# Shaping a nanobody against a Pseudomonas LuxR-type protein

Our target was an HTH luxR-type domain-containing protein from Pseudomonas: MYRSTTASIQPLPAQVSFQPQECKQPHAIKLTAREKEVLQWSAIGKSSWEIAQIVDCTEAGVNYHFCNIRRKFGVRSRWIAMVMALEQGLIQTP

We started from this nanobody, numbered sequentially along its chain: QVQLVESGGGLVQAGGSLRLSCAASGSIAHAILAGWYRQAPGKQRELVAAILLNGNIVYADSVKGRFTLSRDNAKNTVYLQMNSLKPEDTAVYYCNVWLSRAYWGQGTQVTVSS

Modelled complex:
């Protein structure tokens, strides 16, 4: 039996899985353009304050986007959400 | 092209410890992610621990408090100290480094007997 979203590392459907046969598909997580932006800057090491300067909003606004991102992935850590987004091809590596 | 070589796996009794090493053929100091994944028989590969570019370290909930990830940039090596091992930690452990793309090691078997 497969689980919904968690810290599991798996490429999205175009990639080979080592599993022969368990499953439900992961839920399709949709990030807004701003959510992708803040995650991508975070992946290259920018703080919420730095991201706020880059995307021209408040630090509180950036933190609000991370709150929504965590909720969408079902995790408590923005860093786990970022790893999951990399795994799922939702953000690009620099 | 980066080559990753894991070592340190083996058979250990429950409650024991192992230290895994992953030696990279090139610099990993600027990797977006460097860490360890594991895959138990019949299960999907899962994140165990990773150090991120900003220095933060993330752990799977199942290993928090028992496993410690570290990195030695001078040696281009990532270590996973695994304490208080349980039979459910039995898996092949893979080193993973994300630079411009993902690089993977060959895997090292960890077997924890009760």
């Amino acid at each position: 039996m497969y689980r919904s979203t968690t810290a599991s590392i798996q490429p999205l459907p175009a990639q080979v899985s080592f599993q022969p046969q368990e499953c439900k598909q992961p839920h399709a997580i949709k990030l807004t353009a701003r959510e992708k932006e803040v995650l991508q800057w975070s992946a290259i090491g920018k703080s919420s304050w730095e991201i706020a300067q880059i995307v021209d909003c408040t630090e509180a606004g950036v933190n609000y986007h991370f709150c929504n991102i965590r909720r969408k992935f079902g995790v408590r850590s923005r860093w786990i959400a970022m790893v999951m987004a990399l795994e799922q091809g939702l953000i690009q590596t620099p | 092209q980066v080559q990753l070589v894991e070592s340190g796996g083996g058979l250990v009794q429950a409650g024991g410890s192992l230290r895994l090493s992953c030696a990279a053929s090139g610099s990993i100091a600027h990797a977006i992610l460097a860490g360890w994944y594991r895959q138990a028989p019949g299960k999907q590969r899962e994140l165990v621990a990773a150090i991120l570019l900003n220095g933060n370290i993330v752990y799977a909930d199942s290993v928090k408090g028992r496993f410690t990830l570290s990195r030695d940039n001078a040696k281009n090596t990532v270590y996973l100290q695994m304490n208080s091992l349980k039979p459910e930690d039995t898996a092949v452990y893979y080193c993973n480094v994300w630079l411009s793309r993902a690089y993977w090691g060959q895997g090292t078997q960890v077997t924890v007997s009760s």

Every structure and every effect on binding came from a computer model, not from measurement.

## CDR1 and the helix around target V83

We began with L33->Y, in the binder's CDR1, where leucine rested against target V83. Predicted affinity rose sharply, and this design became the template, the base for further edits. Tyrosine kept V83 and also reached target L86, probably because its ring covered more of this hydrophobic patch. The binder shifted too: its R45 formed a salt bridge with target E87 and its L47 met target I80 and V83, while its N54 and N56 eased away from target W79.

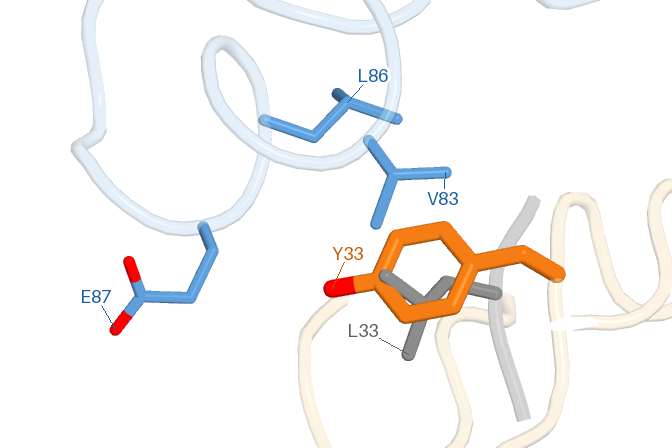
L33->Y beside target V83, L86 and E87, with the old side chain gray, the new one orange and target residues blue. Dashes in these pictures mark polar contacts in a single prediction; the text counts only contacts that most of the models share.

Trial 2 was I32->D/Y33->E. The isoleucine had touched target A43 and T93, and the tyrosine target V83 and L86. By the model, this variant was far less likely to bind. It could not be placed reliably, so we had no contacts to read, but burying two carboxylates against a largely nonpolar surface would plausibly be costly.

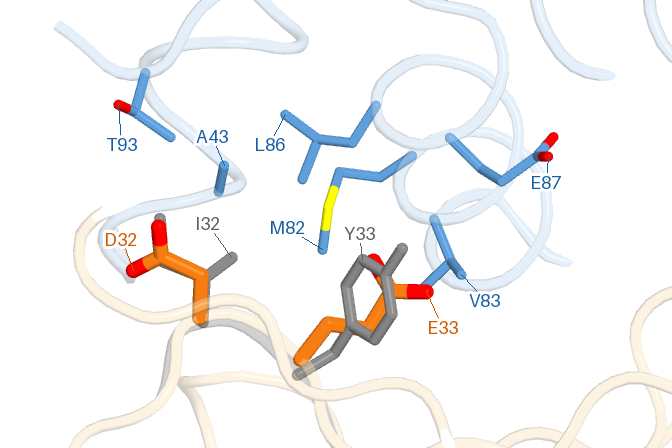
I32->D/Y33->E overlaid on the earlier pose, near target A43, V83, L86 and T93.

## CDR2 and the surface around target W79

Next came N54->Y/Y59->F, at two CDR2 positions that only grazed target W79 and I80, respectively. The pair ranked worse than the template. In a shifted pose, the new tyrosine lay against target G45, while the phenylalanine still only skimmed I80. These contacts offered no clear explanation.

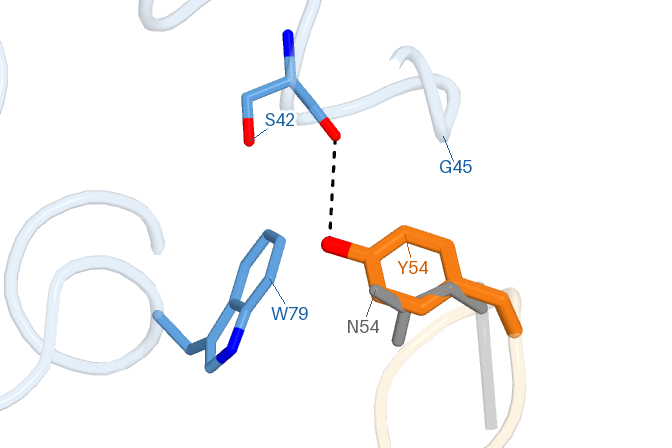
N54->Y near target S42, G45 and W79, with the old binder overlaid on the new pose.

Trial 4 combined I32->V/L52->F. In CDR1, isoleucine had contacted target A43 and T93; in CDR2, leucine had contacted target W79 and M82. Predicted binding improved, and both edits entered the template. Valine kept the same partners, and phenylalanine added target V83. As the pose adjusted, binder Y37 hydrogen-bonded to target E87 and binder N54 and N56 returned to W79, although the binder's R45 lost its salt bridge and its L47 left target I80. The ring may have filled the hydrophobic surface better, but neither edit was tested alone.

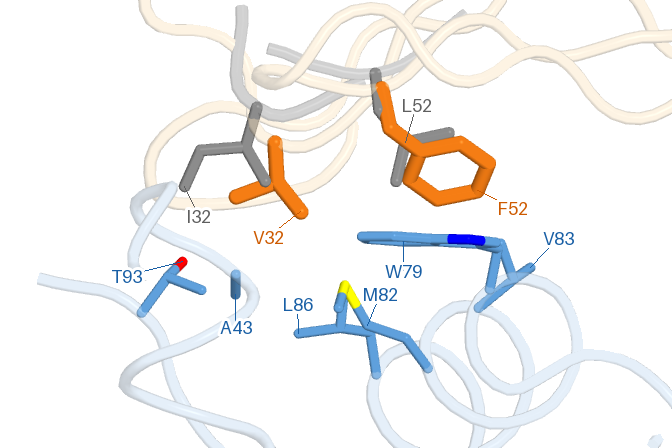
I32->V/L52->F among target A43, W79, M82, V83 and T93.

Y33->N/F52->N then put small amides in place of the rings covering target V83 and L86, and target W79, M82 and V83. The predicted effect was strongly negative. No dependable pose emerged; presumably asparagine was too short and polar to stand in at one or both positions.

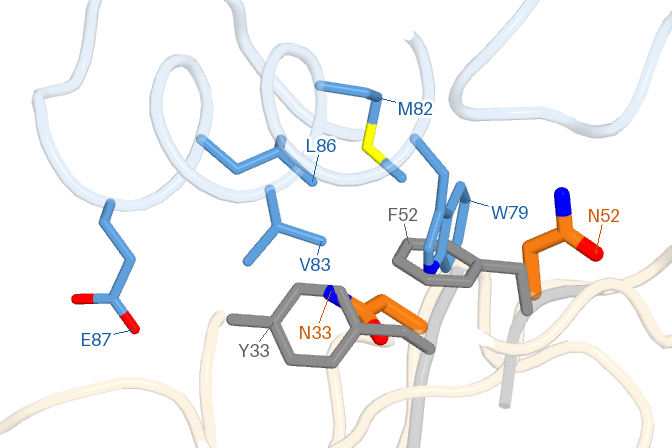
Y33->N/F52->N with target W79, M82, V83, L86 and E87.

## CDR3, CDR1 and target L86

Trial 6 took us to CDR3 with W98->H/S100->F. Tryptophan had leaned on target L86 and E87 and hydrogen-bonded to target T93, whereas serine only brushed target T93 and P94. Predicted affinity fell. The binder moved, histidine retained only L86, and phenylalanine stayed as peripheral as serine. The smaller ring's shorter reach was a possible cause, though the edits were not separated.

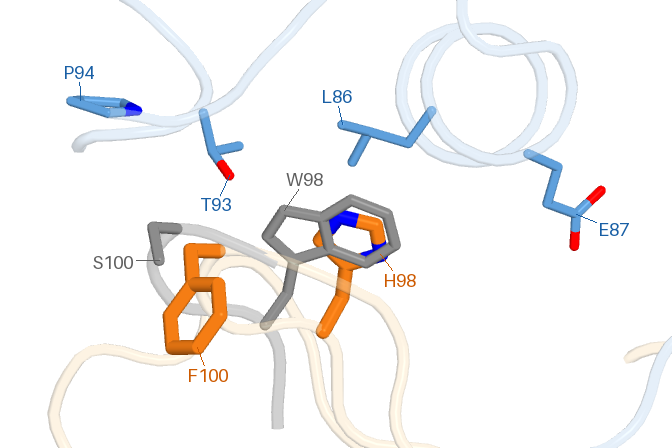
W98->H/S100->F beside target L86, E87, T93 and P94.

With Y33->L/S100->N, the tyrosine on target V83 and L86 reverted to leucine, and the serine at the edge of target T93 and P94 became an amide. This ranked far worse. In the altered pose, leucine held only V83, asparagine hardly reached T93, and binder W98 lost target E87. This mirrored the first trial, suggesting that the missing ring mattered.

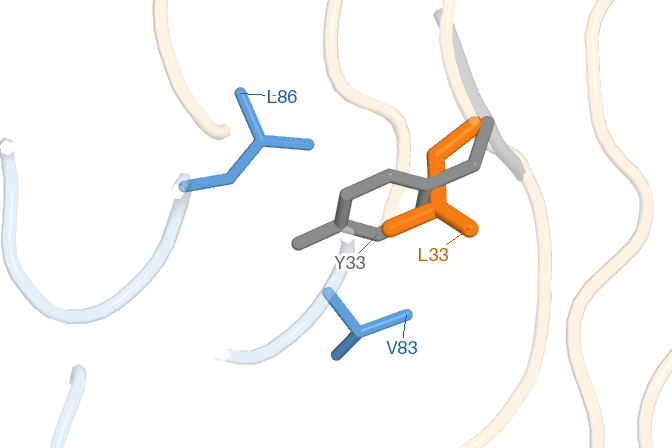
Y33->L at target V83 and L86, with the old binder overlaid on the new pose.

## The CDR2 turn, CDR1 and target G45

Trial 8 made a single edit, N54->K, where asparagine had sat against target W79. Predicted binding was greatly reduced. The pose changed, and lysine lay against target G45, hydrogen-bonding to its backbone. So a new hydrogen bond was no guarantee of progress: it may not have repaid the cost of confining a long, charged side chain.

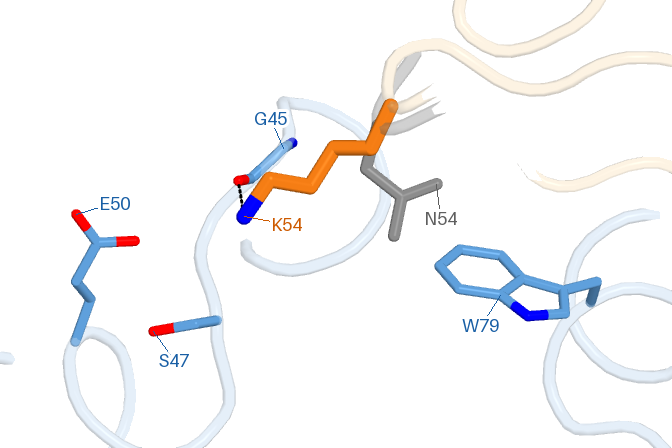
N54->K near target G45, S47, E50 and W79.

Y33->P/N56->Q changed the tyrosine over target V83 and L86, along with a CDR2 asparagine on target W79. The model judged binding much less likely. Glutamine kept W79, but proline scarcely reached either V83 or L86. The shifted binder gained packing through its Y37 and L47, while its V32 lost target T93. Proline probably left the patch poorly covered and may have distorted CDR1.

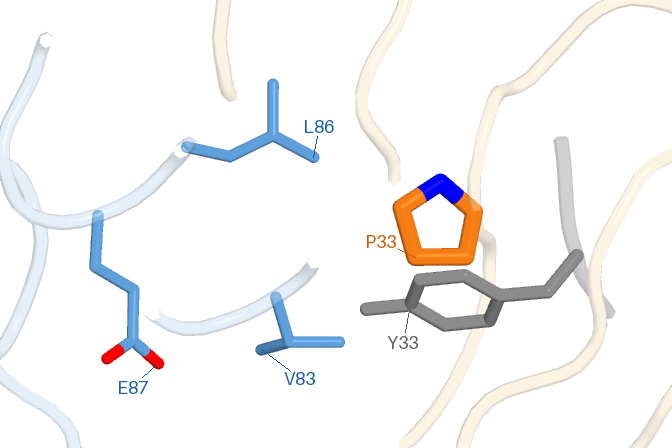
Y33->P facing target V83, L86 and E87.

Trial 10 was N54->P/G55->D. The asparagine had touched target W79, and the glycine had no lasting partner on the target. The predicted effect was positive, and this became the template. After a shift in pose, proline rested on target G45, while aspartate remained without a steady contact. Tyrosine and lysine had also reached G45, so that contact was an unlikely explanation by itself. Perhaps one or both edits favored a suitable shape for the turn.

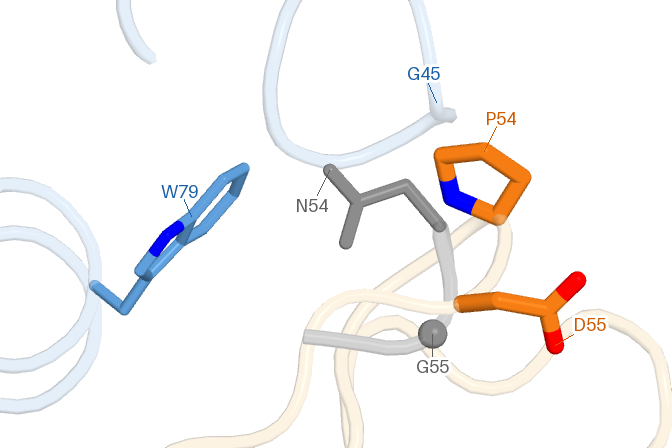
N54->P/G55->D with target G45 and W79.

## The surface spanning target A43, W79 and I80

V32->D/F52->Y placed a charge where valine had met target A43 and T93, and a hydroxyl on the ring against target W79, M82 and V83. Predicted affinity dropped steeply. The model found no convincing arrangement for the complex. Either edit could have forced a polar group out of water without offering it a partner.

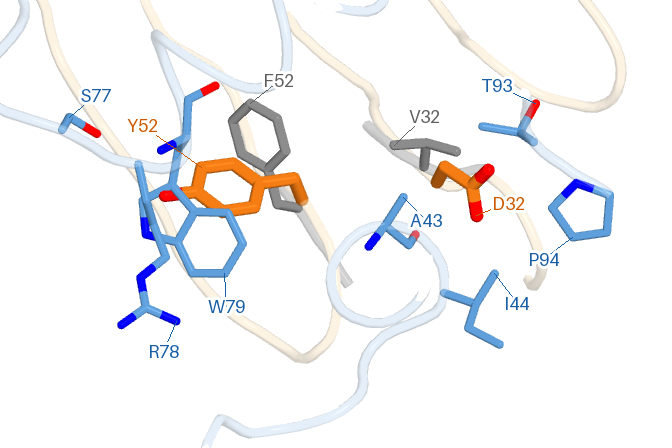
V32->D/F52->Y overlaid on the earlier pose, near target A43, I44, W79 and T93.

In trial 12, V58->L/S100->G altered a CDR2 valine lying on target W79 and I80, and the CDR3 serine that skimmed target T93. The variant ranked far below the template. Its placement was uncertain, leaving the cause open. Leucine might have crowded a snug site, or glycine might have loosened CDR3.

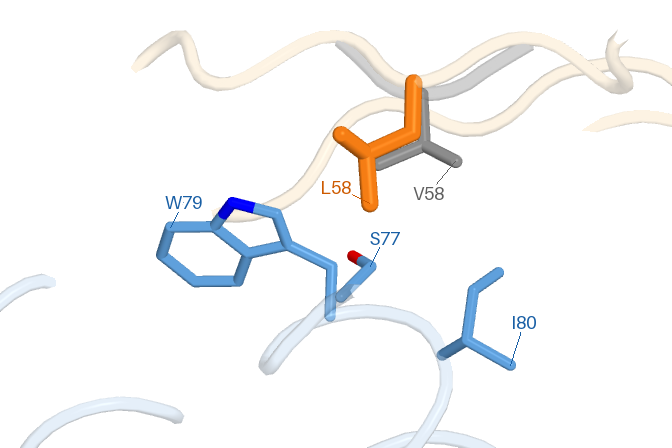
V58->L overlaid on the earlier pose, beside target S77, W79 and I80.

F52->L/P54->T followed, replacing the ring on target W79, M82 and V83 and the proline on target G45. Predicted binding was much reduced. Leucine lost V83, and threonine only grazed G45. As the pose moved, target E87 gained packing with binder Y37 and a salt bridge with binder R45 but lost binder W98, and binder L99 lost its backbone hydrogen bond to target T93. Thinner packing and a looser turn may both have contributed.

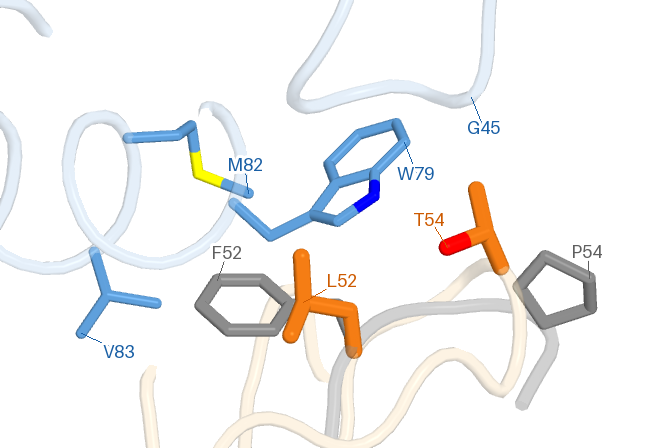
F52->L/P54->T near target G45, W79, M82 and V83, with the old binder overlaid on the new pose.

## CDR1 and its neighboring loops

Trial 14, Y33->R/L53->Y, exchanged the tyrosine on target V83 and L86 and the CDR2 leucine on target I44. Binding became far less likely, by the model. There was no trustworthy pose to inspect. Arginine's charge may have suited the hydrophobic patch poorly despite nearby target E87, or the new tyrosine may have been too bulky.

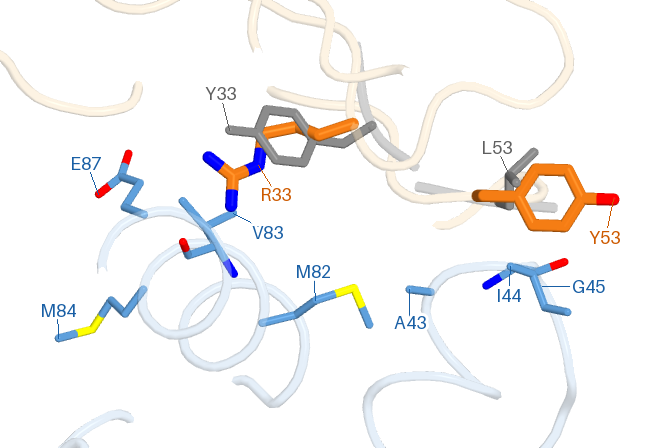
Y33->R/L53->Y overlaid on the earlier pose, near target I44, V83 and E87.

Y33->I/L99->I again replaced the tyrosine on target V83 and L86, together with the CDR3 leucine whose backbone bonded to target T93. The predicted effect was large and negative. Both isoleucines preserved those contacts, although binder D61 lost its salt bridge to target R76. The local contacts did not explain the fall; possibly a branched side chain fitted the same partners less closely than a flat ring.

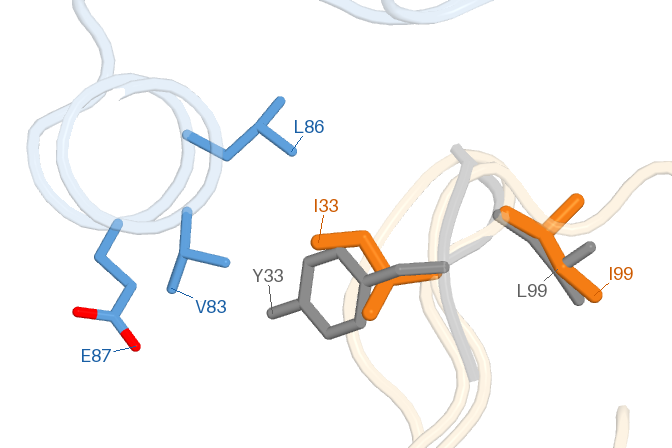
Y33->I/L99->I with target V83, L86 and E87.

Y33->I/N56->M paired the same edit over target V83 and L86 with a change to the asparagine on target W79. It too ranked far worse. Both new residues kept their predecessors' partners, but binder V58 lost target I80. Isoleucine was the common factor in these two trials, making it the likelier cause, though it was never tested alone.

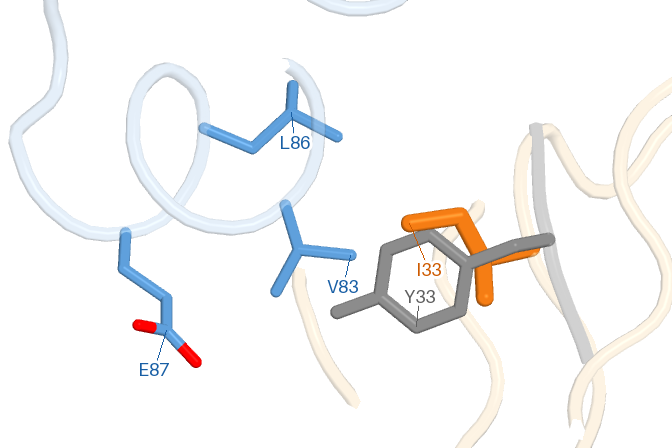
Y33->I against target V83, L86 and E87.

Trial 17, V32->A/P54->K, shortened the valine on target A43 and T93 and replaced the proline on target G45. Predicted affinity fell a long way. Alanine made only glancing contact with target A43, L86 and T93, and lysine again bonded to the G45 backbone. Binder L53 gained contact with G45, and binder W98 a hydrogen bond to T93. Lysine had already been unfavorable here on its own, and alanine's sparse packing may have added to the cost.

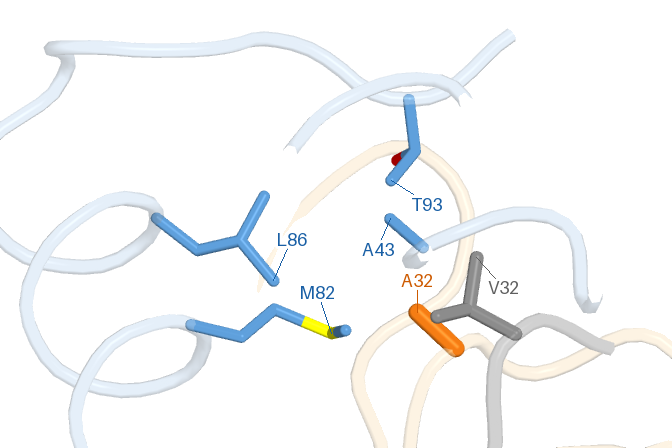
V32->A near target A43, M82, L86 and T93.

## The interface as a whole

The best design was the template from trial 10, carrying I32->V/L33->Y/L52->F/N54->P/G55->D. It ranked far better than the start, with this sequence: QVQLVESGGGLVQAGGSLRLSCAASGSIAHAVYAGWYRQAPGKQRELVAAIFLPDNIVYADSVKGRFTLSRDNAKNTVYLQMNSLKPEDTAVYYCNVWLSRAYWGQGTQVTVSS

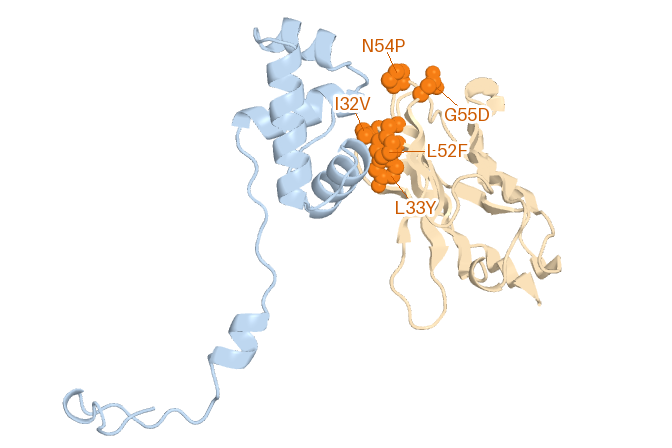
The whole final complex, with the target pale blue, the binder pale orange and side chains that differ from the start as orange spheres.

So what did this target want? The predictions favored aromatic rings over its hydrophobic helix: binder Y33 on target V83 and L86, and binder F52 on target W79, M82 and V83. The case for Y33 was strongest, since it helped as a single edit. Around these, they favored medium-sized nonpolar side chains, with binder V32 on target A43 and T93, binder L53 on target I44, and binder V58 on target W79 and I80. In the CDR2 turn, they preferred binder P54 and D55 as a pair.

The confidently modelled interface also placed binder W98 on target L86 and E87, and binder N56 on target W79. Polar links completed it, from binder Y37 to target E87, binder D61 to target R76, and the binder's L99 backbone to target T93.

The predictions argued against lysine at binder position 54. On the less certain evidence of paired edits, they also discouraged charge at binder positions 32 and 33, and smaller replacements for the rings at 52 and 98. Overall, they favored keeping the hydrophobic surface closely covered over trading that coverage for an extra hydrogen bond or salt bridge.